Side-chain substitutions in a nanobody against a DNA repair methyltransferase

The target is methylated-DNA--protein-cysteine methyltransferase from Pseudomonadota.

Target sequence: MKDSNELHRQILEVIALIPYGKVATYGQIAKLAGIPKHARLVGYVLKHLDQESSIPWHRVINSQGKISVIRINEKGENIQKQLLADEGIYVLNNKINLKVFSWIP

Starting nanobody, numbered sequentially along the chain: QVQLVESGGGLVQAGGSLRLSCAASGFTFSTALRAWFRRAPGKEREFVAYIYLRYDLTEYTDSVKGRFTISRDHAKNTVSLQMNSLRPEDTAVYYCAKEEVTSNSLRTYWGQGTRVTVSA

Every structure and outcome here comes from a computer prediction, and none has been measured in an experiment.

1. The first candidate carries Ser105Asn in CDR3, where the binder's serine only grazes target Ser53, Ser54 and Ile55. The result is a large predicted gain, and this becomes the current lead. Asparagine hydrogen-bonds to both target serines, including the backbone of Ser54, so its longer reach and its amide probably suit this polar loop. Elsewhere, binder Arg54 gains a hydrogen bond to target Gln10, and binder Asn104 settles against target Leu12.

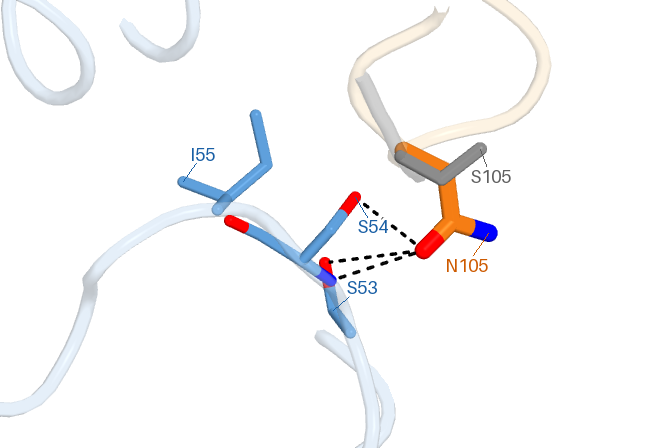
Ser105Asn beside target Ser53, Ser54 and Ile55, with the old side chain in gray, the new one in orange and target residues in blue. These views use one predicted model apiece and draw its polar contacts as dashes; the text follows the consensus of the predictions, so the two can differ.

2. Glu59Arg reverses the charge of a CDR2 residue that rests on target Pro19 and hydrogen-bonds to target Trp103. Predicted binding is sharply reduced, so glutamate stays. Arginine still meets the proline but loses the bond to the tryptophan, and the bond from binder Arg54 to target Gln10 also disappears. The site may need a hydrogen-bond acceptor, which the arginine side chain cannot supply.

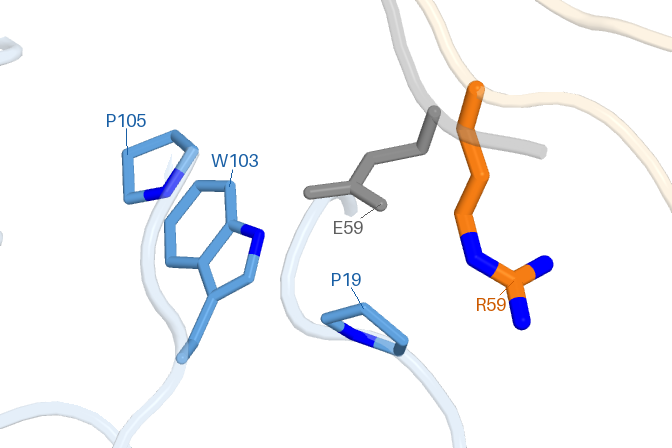
Glu59Arg with target Pro19, Trp103 and Pro105.

3. Tyr55Ile replaces a CDR2 tyrosine that lies against target Leu32 and hydrogen-bonds to its backbone. The substitution is predicted to be advantageous and joins the current lead. Isoleucine gives up that bond and makes only faint contact with the leucine, so its own contacts do not explain the gain. The smaller residue may let its neighbors settle differently: binder Tyr52 now meets target Val14, and binder Arg54 trades its hydrogen bond to target Gln10 for a salt bridge with target Glu6.

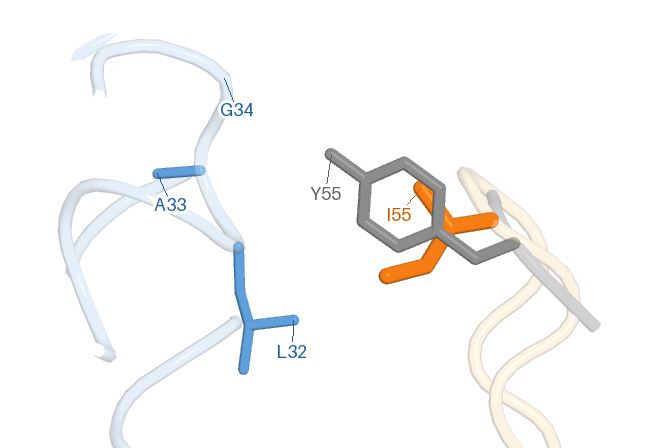
Tyr55Ile near target Leu32, Ala33 and Gly34.

4. Leu57Ser puts a small polar residue in CDR2, where leucine sits against target Trp103 and Pro105. This brings a large predicted loss, and leucine is retained. The candidate cannot be placed on the target with confidence, so its contacts are unknown. Serine probably offers too little nonpolar surface to cover those rings.

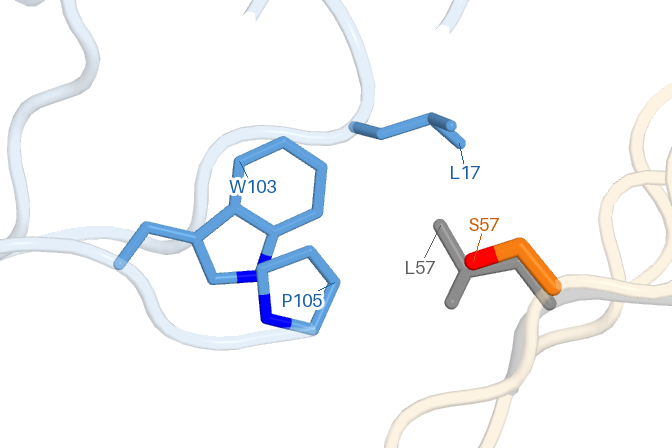
Leu57Ser with target Leu17, Trp103 and Pro105.

5. In CDR1, Ala32Tyr enlarges a residue that just brushes target Glu13. Predicted binding is essentially unchanged, and the current lead keeps alanine. Tyrosine makes the same marginal contact, which suggests that its ring adds little to the interface.

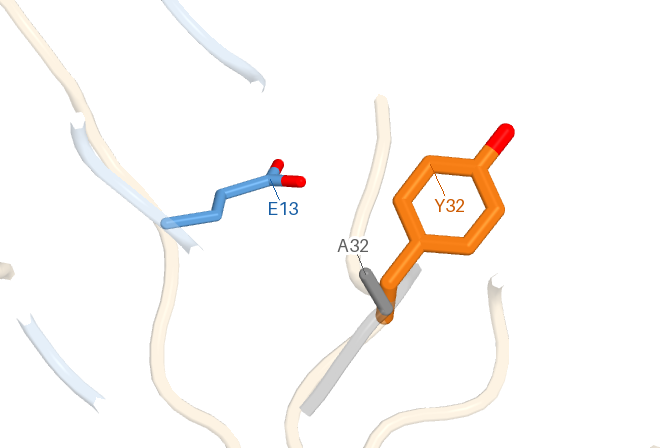
Ala32Tyr beside target Glu13.

6. Ser103Asn alters a CDR3 residue with no consistent target contact. It is predicted to be tolerated, with no clear benefit, and is not carried forward. Asparagine finds no steady partner on the target either, presumably leaving its amide with nothing to contribute.

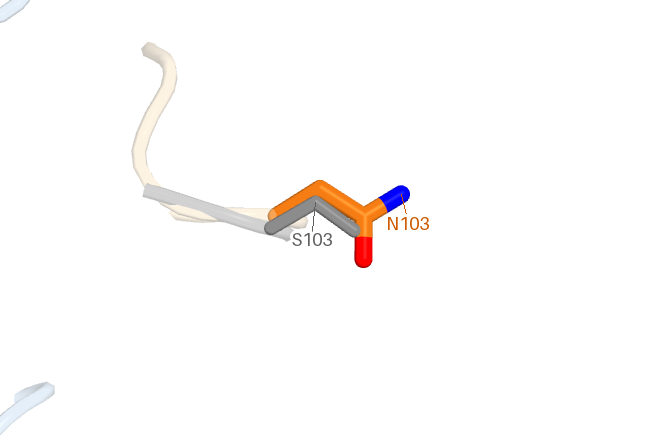
Ser103Asn, with no target residue close enough to be drawn.

7. Arg54Leu removes a CDR2 charge that forms salt bridges with target Glu6 and Glu13. The arginine also leans on target Gln10 and lies near the like charge of target Arg9. The substitution is predicted to be severely damaging, so arginine remains. No reliable model of the complex emerges, but losing the salt bridges likely costs more than is gained by relieving any repulsion.

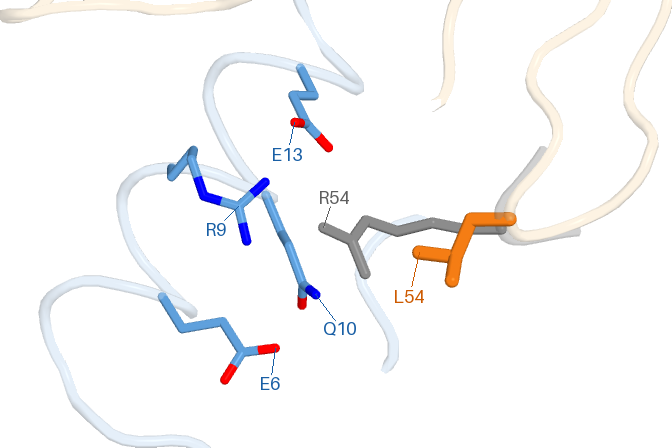
Arg54Leu among target Glu6, Arg9, Gln10 and Glu13.

8. Asn105Met exchanges the CDR3 amide that hydrogen-bonds to target Ser53 and Ser54 for a flexible, nonpolar side chain. Predicted binding is reduced, and asparagine is kept. Methionine lies against target Glu52 and Ser53 without those bonds, while binder Leu106 loses its packing against target Ser54. Hydrogen bonding appears to be worth more here than surface contact alone.

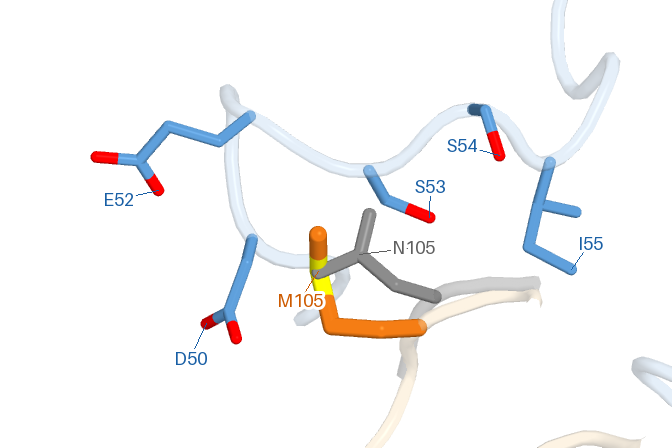
Asn105Met alongside target Asp50, Glu52, Ser53, Ser54 and Ile55.

9. Leu57His places an imidazole ring where the binder's leucine meets target Trp103 and Pro105. A large predicted loss leaves the current lead as it is. Histidine touches the same residues, so the list of partners does not explain the difference. As with serine, a polar side chain may be a poor match for this largely nonpolar patch.

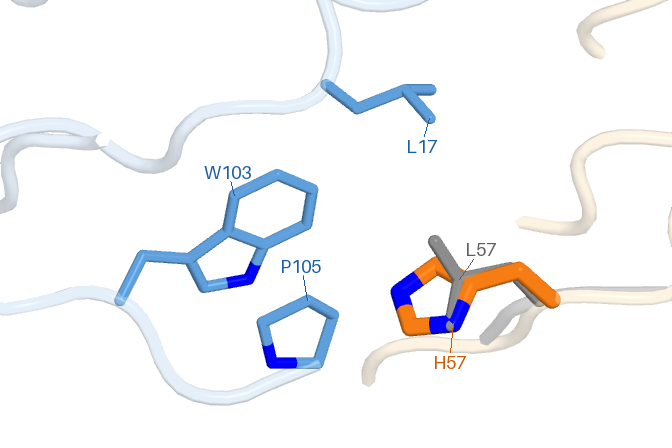
Leu57His next to target Leu17, Trp103 and Pro105.

10. Val101Asn changes a CDR3 valine nestled against Arg9, Leu12 and Glu13 on a target helix. Predicted binding is greatly reduced, and valine stays. The candidate's position on the target is uncertain. Valine probably fits against the leucine and the hydrocarbon stems of the charged residues, where an amide would shed water without finding good replacement partners.

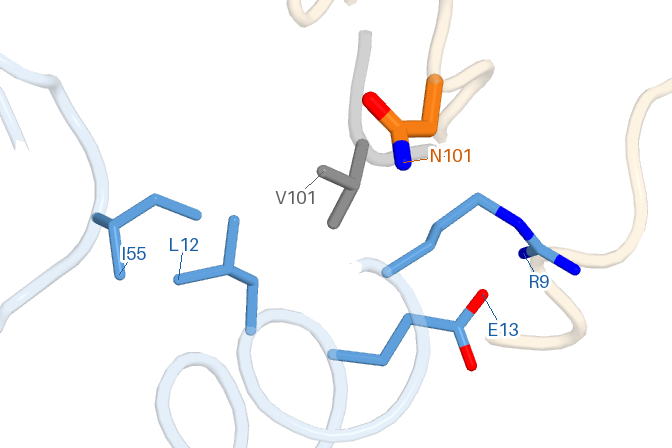
Val101Asn laid onto the earlier design's pose, with target Arg9, Leu12, Glu13 and Ile55.

11. With Leu57Phe, the binder residue facing target Trp103 and Pro105 becomes aromatic. The outcome is a predicted loss, milder than with serine or histidine, and the substitution is set aside. Phenylalanine keeps those partners and also reaches target Leu17 and Leu32, so touching more residues is not necessarily better. Nonpolar character seems to matter at this position, with leucine's shape fitting better than a flat ring.

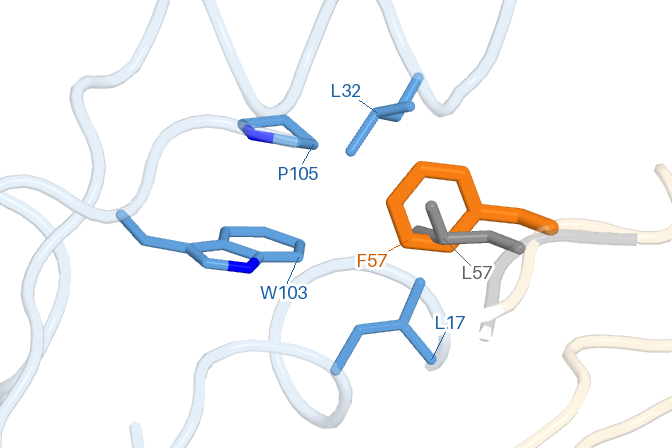
Leu57Phe with target Leu17, Leu32, Trp103 and Pro105.

12. Ala32His replaces the CDR1 alanine at the fringe of target Glu13. The predicted effect is neutral, so alanine remains. Like tyrosine, histidine scarcely engages the glutamate, consistent with a position that has room to spare and little influence.

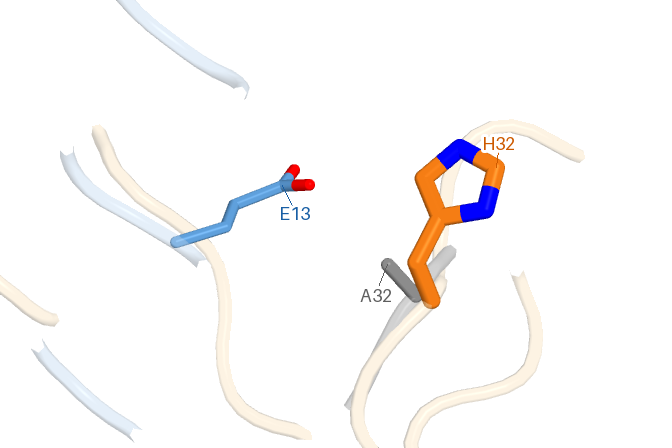
Ala32His near target Glu13.

13. Leu106Trp enlarges a CDR3 residue that packs against target Ala16, Ser54 and Ile55, and whose backbone hydrogen-bonds to that serine. The change is predicted to be highly damaging and is dropped. The modelled complex is too uncertain to read new contacts from, but the indole ring may be too bulky for the space that leucine fills.

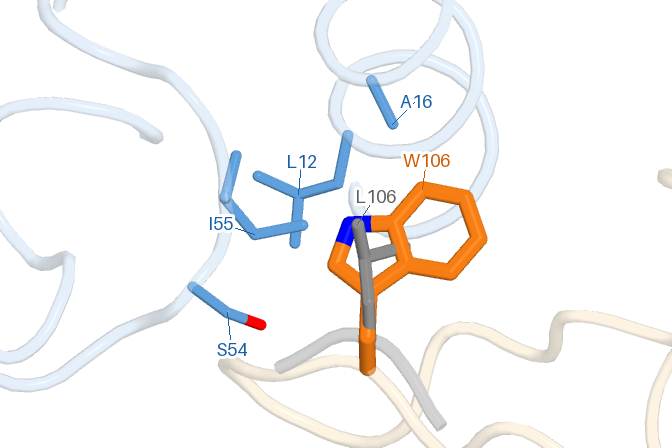
Leu106Trp among target Leu12, Ala16, Ser54 and Ile55.

14. Arg34Met removes the charge from a CDR1 residue that has no stable contact with the target. Predicted binding is improved, and the candidate becomes the current lead. Methionine has no steady target partner either, although binder Ile55 now rests against target Leu32 and binder Tyr52 loses contact with target Val14. These shifts do not clearly explain the gain, which may come indirectly from how the binder's loops are supported.

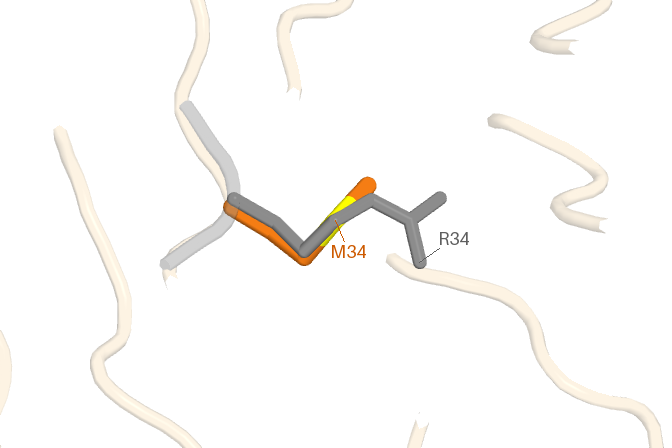
Arg34Met, with no target residue near enough to show.

15. Arg54Leu is now tried with Met34 in place. The binder's arginine still pairs with target Glu6 and Glu13, touches target Gln10 and sits near target Arg9. Once again there is a large predicted loss, and arginine is kept. This time the model shows leucine just skimming Gln10 with the salt bridges gone, supporting the idea that charge pairing is what matters here.

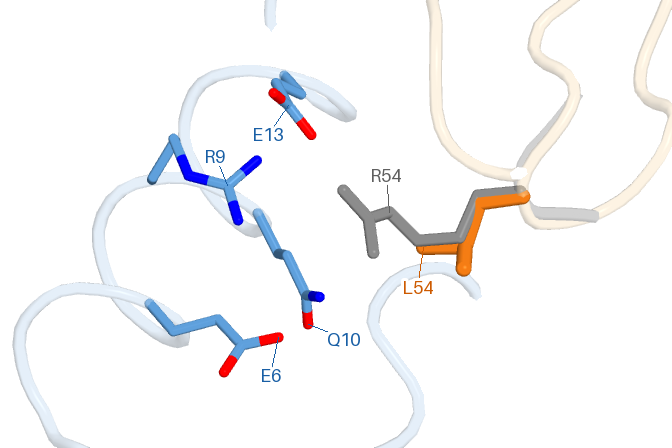
Arg54Leu with target Glu6, Arg9, Gln10 and Glu13.

16. Val101Lys introduces a long, positively charged side chain where the binder's valine contacts target Arg9, Leu12 and Glu13. Predicted binding is strongly reduced, so the current lead stands. No dependable binding geometry is found, and the nearby glutamate is evidently not enough to make lysine favorable. Together with the asparagine result, this suggests a preference for a compact, nonpolar residue.

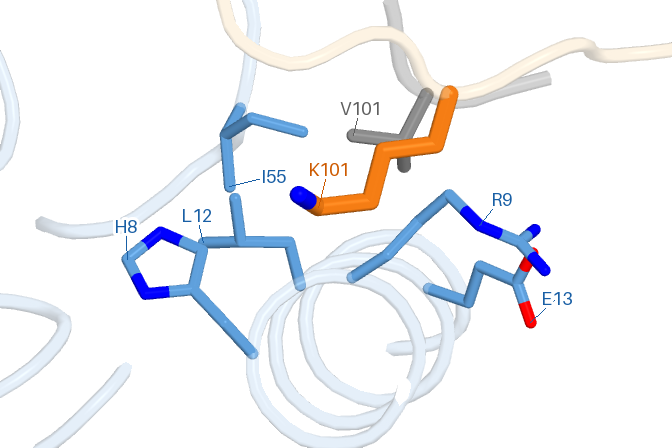
Val101Lys laid onto the earlier design's pose, with target His8, Arg9, Leu12, Glu13 and Ile55.

The best design overall is candidate 14, which carries Arg34Met/Tyr55Ile/Ser105Asn and shows a large predicted gain over the starting nanobody. Its interface is modelled with confidence.

Final sequence: QVQLVESGGGLVQAGGSLRLSCAASGFTFSTALMAWFRRAPGKEREFVAYIYLRIDLTEYTDSVKGRFTISRDHAKNTVSLQMNSLRPEDTAVYYCAKEEVTSNNLRTYWGQGTRVTVSA

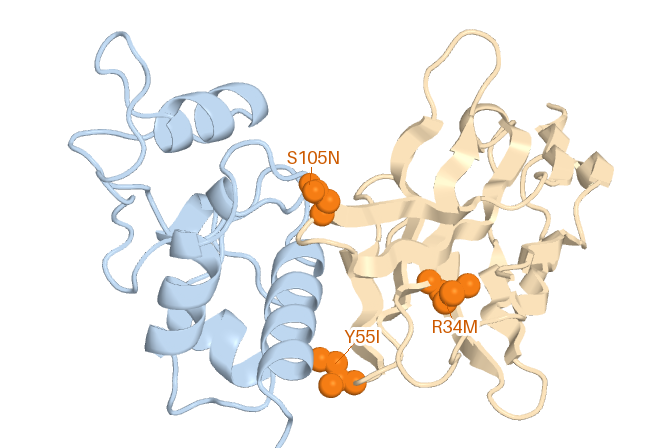
The whole final complex, with the target in pale blue, the binder in pale orange and the side chains that differ from the start as orange spheres.

Against this target, the predictions favor closely fitted aliphatic side chains at the main packing sites. Binder Leu57 covers target Trp103 and Pro105, binder Val101 meets the helix around target Leu12, and binder Leu106 lies against target Ala16 and Ile55. At binder position 55, isoleucine is preferred to tyrosine beside target Leu32. Binder Leu33, Tyr50 and Tyr52 also gather around target Leu17, and binder Asn104 hydrogen-bonds to target His8 and Ser53, though no substitutions test these positions.

The favored polar residues each have a matching partner: binder Arg54 pairs with target Glu6 and Glu13, binder Glu59 hydrogen-bonds to target Trp103, and binder Asn105 bonds to the target loop at Ser54. Away from direct contact, methionine is preferred to arginine at binder position 34, while binder positions 32 and 103 are indifferent to the substitutions tried. On the binder, the predictions argue against polar or charged residues at 57 and 101, aromatic bulk at 57 and 106, removing the charge at 54, reversing it at 59, and trading the amide at 105 for a nonpolar chain.